# Mutating a nanobody against Protein groES

The target is Protein groES from Magnoliopsida: MAKRLIPSLNRVLVEKIIPPSKTTAGILLPEKSSKLNSGKVVAVGPGTHDLSGNKIPVGVKEGDTVLLPEYGGTEVKLGEKEYHLYRDEDILGTLHD

The starting binder is a nanobody, numbered sequentially like the target: QVQLVESGGGLVQAGGSLRLSCAASGRLDSFLIVGWFRQAPGKERESVAAIAISRNRTHYADSVKGRFTISRDNSKNTVYLQMNSLKPEDTAVYYCAALRPIPGNPLYGKWYWGQGTQVTVSS

All structures and effects on binding described here are computed, and none is measured.

1. Predicted affinity for the target is reduced after Y108E. In the starting design, Y108 of CDR3 lies against target P19, P20, L29 and S33 to K35, and hydrogen bonds to the P20 backbone. Glutamate keeps only K35, and the pose shifts. The broad ring probably covers these loops as a small, charged side chain cannot.

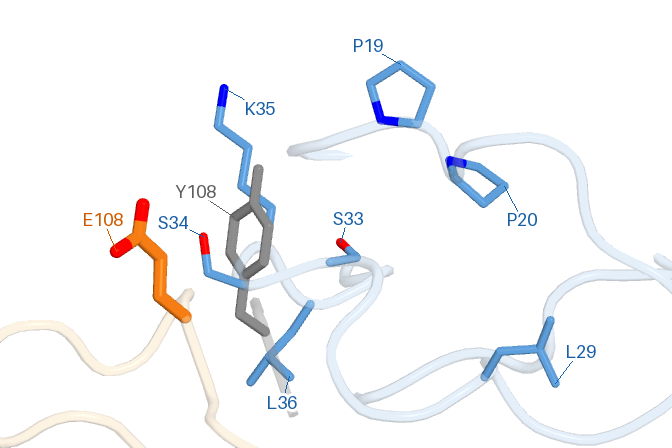
Y108E near target P19, P20, L29 and K35, with the old side chain gray, the new one orange and target residues blue. Here and below, any dashes link polar atoms that lie close in one sampled model; the discussion ignores those that don't recur across predictions.

2. Given L99N, the variant is expected to fall far short of the working design, still the starting sequence. L99 in CDR3 rests against target L36, and asparagine yields no reliable pose. Losing a hydrophobic pairing is a plausible cause.

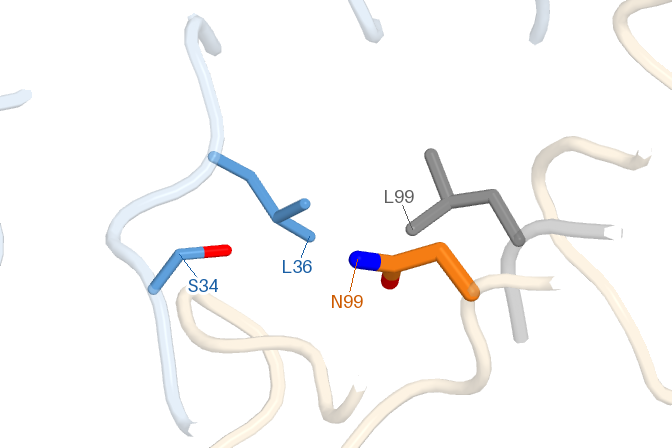
L99N beside target S34 and L36.

3. The predicted effect of L32P/A52I on binding is strongly negative. L32 in CDR1 normally meets target L67 and L95, while A52 in CDR2 meets target L92. The variant cannot be placed with confidence. Proline may distort its loop and isoleucine may crowd a tight space, but their effects are inseparable here.

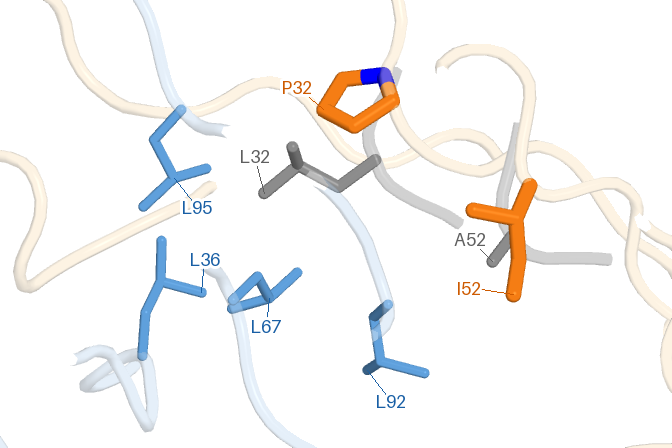
L32P/A52I with target L36, L67, L92 and L95.

4. With L32I alone, modelled target engagement is reduced, and the pose is again uncertain. Isoleucine is as hydrophobic as leucine but branches nearer the backbone, which suggests that shape matters against target L67 and L95.

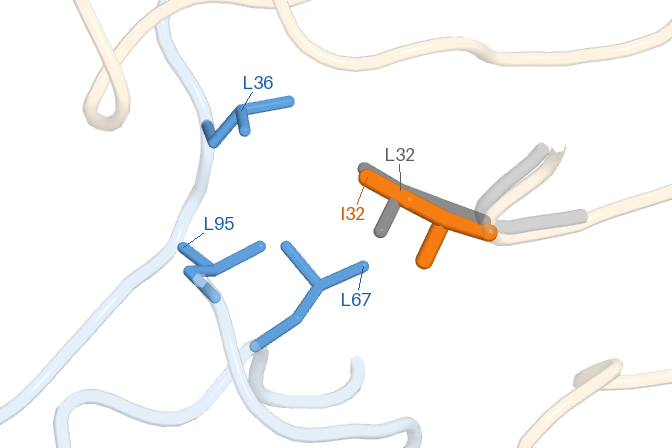
L32I beside target L36, L67 and L95.

5. Bearing L32Y/Y108L, the binder is predicted to bind much less strongly, and no dependable pose emerges. The pair puts a larger ring where leucine met target L67 and L95, and removes the tyrosine that hydrogen bonded to target P20. Either change could be responsible.

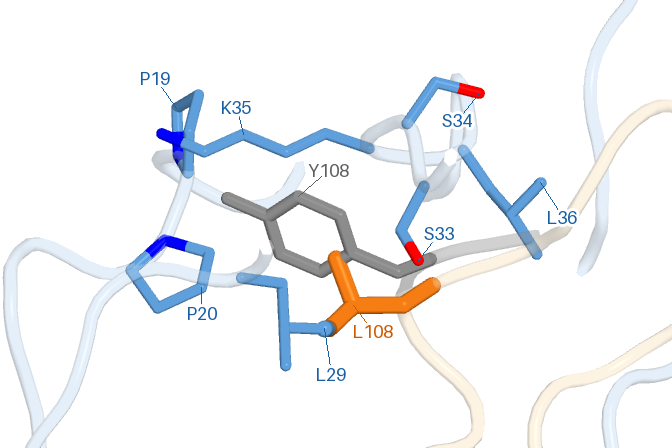
Y108L among target P19, P20, L29 and S33 to L36.

6. For the L107F variant, computed affinity declines sharply. L107 in CDR3 contacts target I17 and P19 and forms a backbone hydrogen bond with target L36. Phenylalanine preserves the hydrophobic character but leaves the pose unresolved, so the contacts offer no explanation.

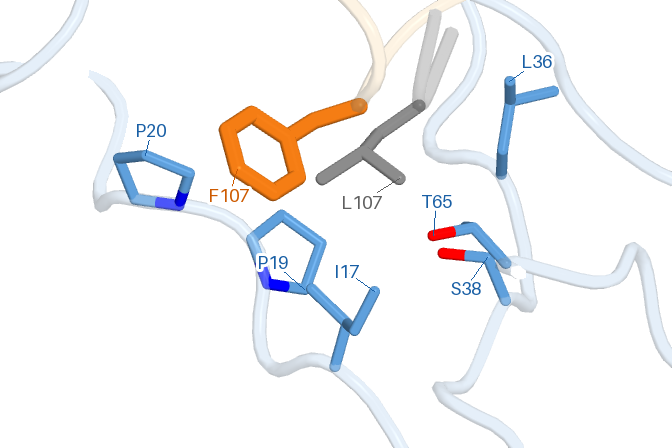
L107F near target I17, P19 and L36.

7. After L107W/G109L, predicted affinity is greatly reduced, with no trustworthy placement of the binder. G109, like L107, bonds backbone to backbone, in its case with target S34. Adding bulk at both positions may keep CDR3 from lying close along this target loop.

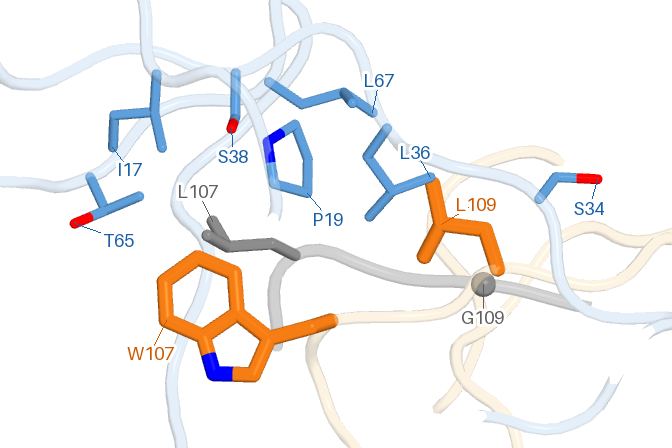
L107W/G109L laid onto the earlier design's pose, with target I17, P19, S34 and L36.

8. Given G109K, the variant is expected to bind far more weakly than the working design, and its pose is uncertain. Glycine has no side chain and adopts backbone angles that other residues resist. Either property may be needed for the bond to target S34.

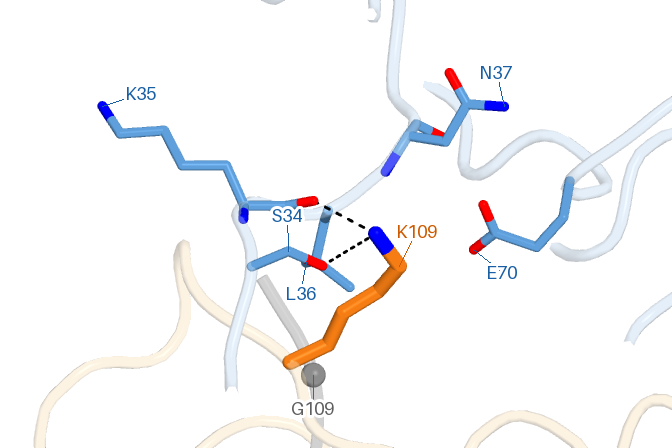
G109K near target S34, K35 and L36.

9. The computed effect of S54T/R55K is negative. In CDR2, S54 only grazes target L92 to T94, whereas R55 forms a salt bridge with target D88 and hydrogen bonds to the D88 and I91 backbones. The variant has no reliable pose. Lysine keeps the charge but lacks arginine's spread of hydrogen bond donors, a possible cause, although threonine may also contribute.

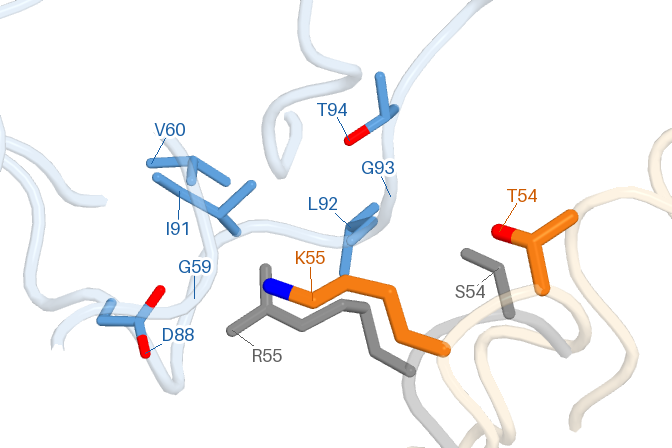
S54T/R55K with target D88 and I91 to T94.

10. With L107Y, modelled engagement falls below that of the working design. Tyrosine retains leucine's contacts and also reaches target P20. Elsewhere, binder I102, N105 and P106 lose target S33, L29 and D97, respectively. A ring can evidently fit here, but seemingly at a cost to the rest of CDR3.

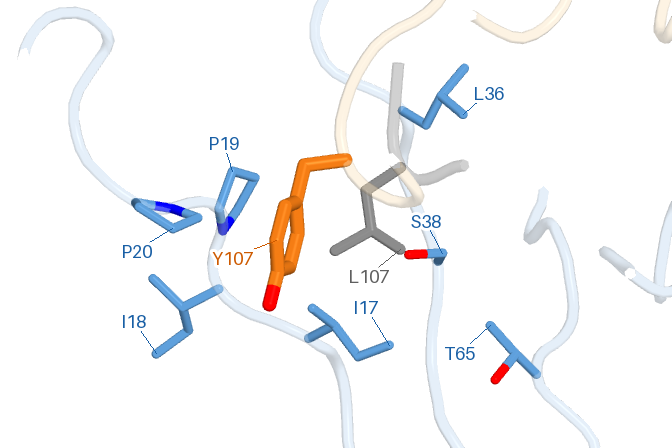
L107Y beside target I17, P19, P20 and L36.

11. Bearing L99V/G109D, the binder is expected to bind much less strongly and cannot be confidently positioned. Valine shortens the reach toward target L36, and aspartate adds a charged side chain at the backbone pairing with target S34. The result agrees with a need for glycine but does not isolate it.

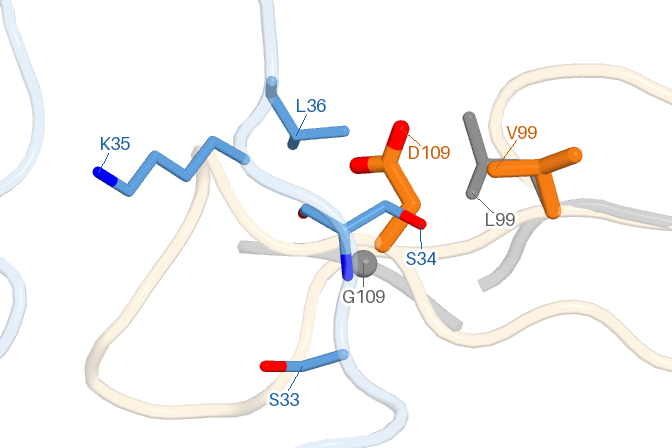
L99V/G109D laid onto the earlier design's pose, with target S33 to L36.

12. For S54Q/P106R, predicted affinity improves. Q54 reaches farther than serine, resting against target G93 and hydrogen bonding to both the side chain and backbone of T94. P106 touched only target D97, whereas R106 forms a salt bridge and a backbone hydrogen bond with it, hydrogen bonds to T65, and lies along L95 and H96. Binder N105 loses target L29. Both long polar side chains plausibly help, and the pair is carried forward in the working design.

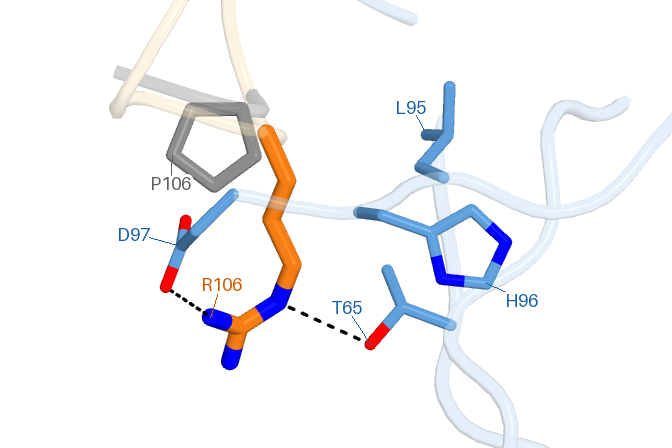
P106R with target T65, L95, H96 and D97.

13. Predicted affinity is greatly reduced after R106Q/Y108L. Q106 still touches target T65 and D97, but loses the salt bridge, the T65 hydrogen bond and contact with L95 and H96. L108 retains only target K35, and binder Q54 loses its bond to the target T94 side chain. Both mutations strip away interactions, so neither can be singled out.

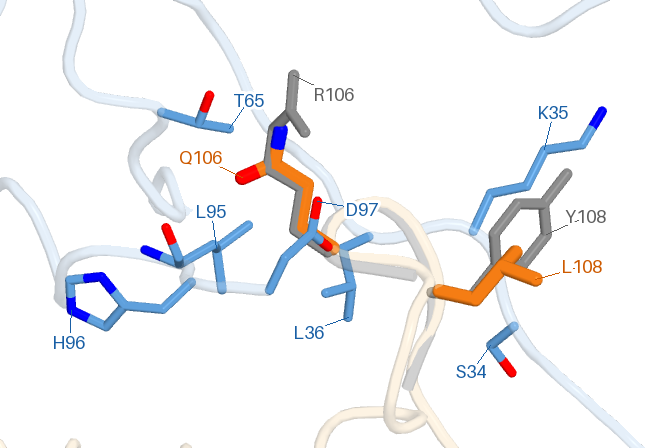
R106Q/Y108L with target K35, T65 and L95 to D97.

14. Given I33L/L99R, the variant is expected to fall short of the working design. Position 33 in CDR1 loses its steady contact with target L67. R99 keeps target L36 and adds hydrogen bonds to the S33 and K35 backbones, so a polar group can be accommodated on a long side chain. However, binder I102 loses target P30 and S33, and R106 loses its backbone bond to target D97. These losses may outweigh the gains.

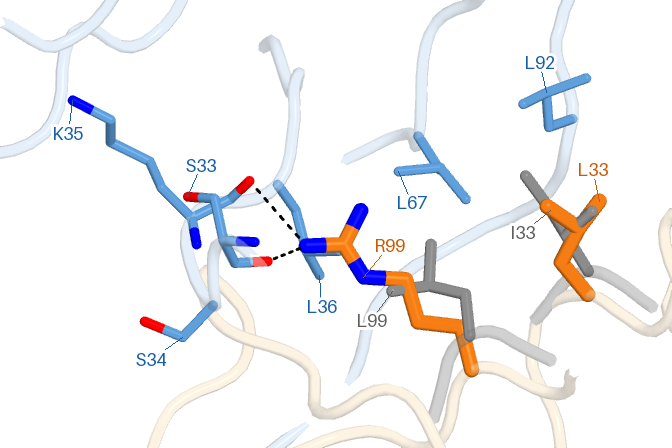
I33L/L99R near target S33, K35, L36 and L67.

15. The modelled effect of L107I is strongly negative, although isoleucine keeps leucine's contacts with target I17, P19 and L36. Binder R106 trades its backbone bond to target D97 for one to S38 and loses H96, while binder I102 leaves target S33. Branching near the backbone may reposition the loop.

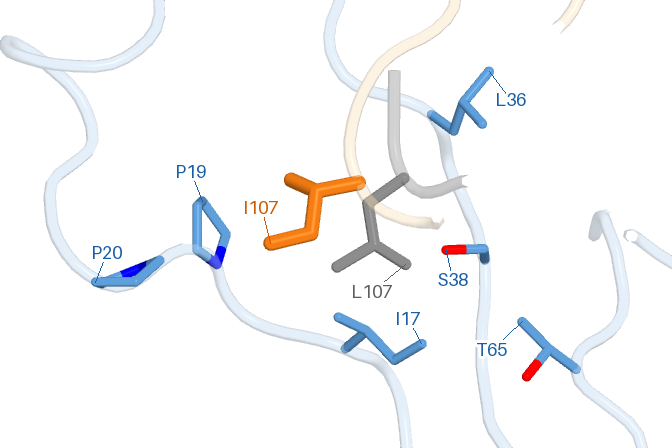
L107I beside target I17, P19 and L36.

16. With A52T/L107I, computed engagement is far below that of the working design, and the pose is unresolved. Threonine adds bulk and polarity against target L92. Since L107I is already costly alone, this step says little about position 52.

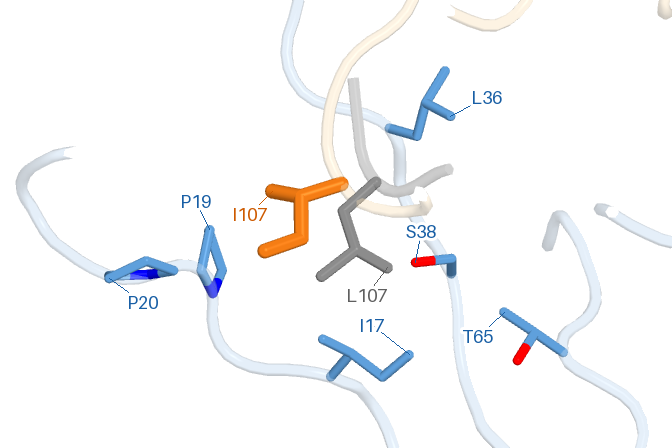
L107I with target I17, P19, L36 and S38.

17. Bearing K110I, the binder is predicted to bind more strongly. K110 in CDR3 scarcely reached target E31 and K32, whereas I110 settles against P30 and S33. Binder N105 regains target L29, and Y108 adds target K22 and S33. A compact hydrophobic side chain appears to suit the proline surface and may steady the neighboring contacts. K110I joins the working design.

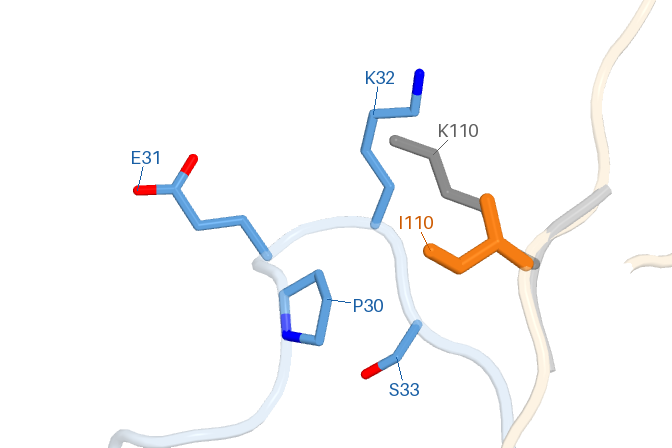
K110I beside target P30 to S33.

18. For L99Y, expected affinity declines sharply, and no reliable pose is found. Because flexible arginine could keep the contact with target L36, the difficulty may be the width and rigidity of the ring.

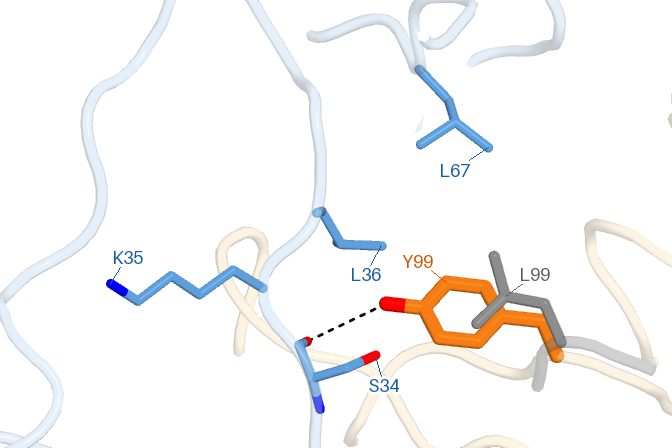
L99Y near target S34 to L36 and L67.

19. After L107V, predicted affinity is greatly reduced. Valine preserves the local contacts, but binder R106 gains a backbone bond to target S38, as it did with isoleucine. Binder Q54 loses its bond to the target T94 side chain, R55 loses target G93, and N105 loses target L29. Again, branching near the backbone seems to disturb the wider interface.

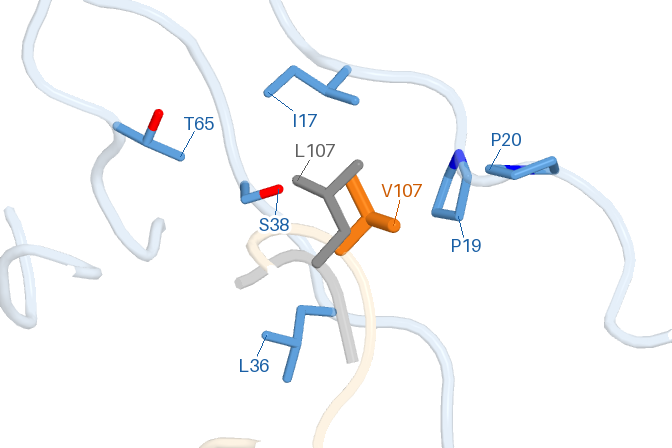
L107V beside target I17, P19, L36 and S38.

The best design overall carries S54Q/P106R/K110I. It is predicted to bind far better than the starting nanobody, with moderate confidence in the modelled interface.

Its sequence is: QVQLVESGGGLVQAGGSLRLSCAASGRLDSFLIVGWFRQAPGKERESVAAIAIQRNRTHYADSVKGRFTISRDNSKNTVYLQMNSLKPEDTAVYYCAALRPIPGNRLYGIWYWGQGTQVTVSS

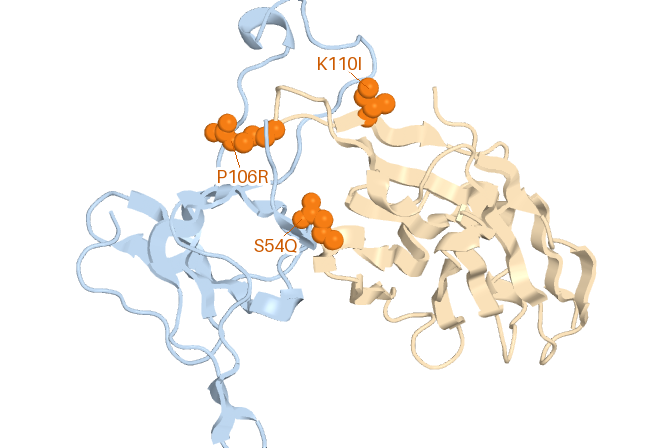
The final complex, with the target pale blue, the binder pale orange and the side chains that differ from the start as orange spheres.

The predictions favor a binder whose CDR3 lies closely along the target's loops. This calls for leucine at 107 against target I17 and P19, tyrosine at 108 across target P19, L29 and S33 to K35, glycine at 109 beside target S34, and a compact hydrophobic residue such as isoleucine at 110 against target P30. Binder L32 and L99 supply leucine-shaped surfaces for target L67, L95 and L36.

Toward the target's C terminus, the predictions favor long polar side chains: binder R55 at target D88, Q54 at T94, and R106 at T65 and D97, although each was tested only in paired mutations. They disfavor side chains at 109, loss of the tyrosine at 108, and aromatic rings at 99 or 107. Even conservative replacements of leucine at 32 and 107 lower predicted binding, so a mutation that preserves its own contacts must still be judged by its effect on the rest of the interface.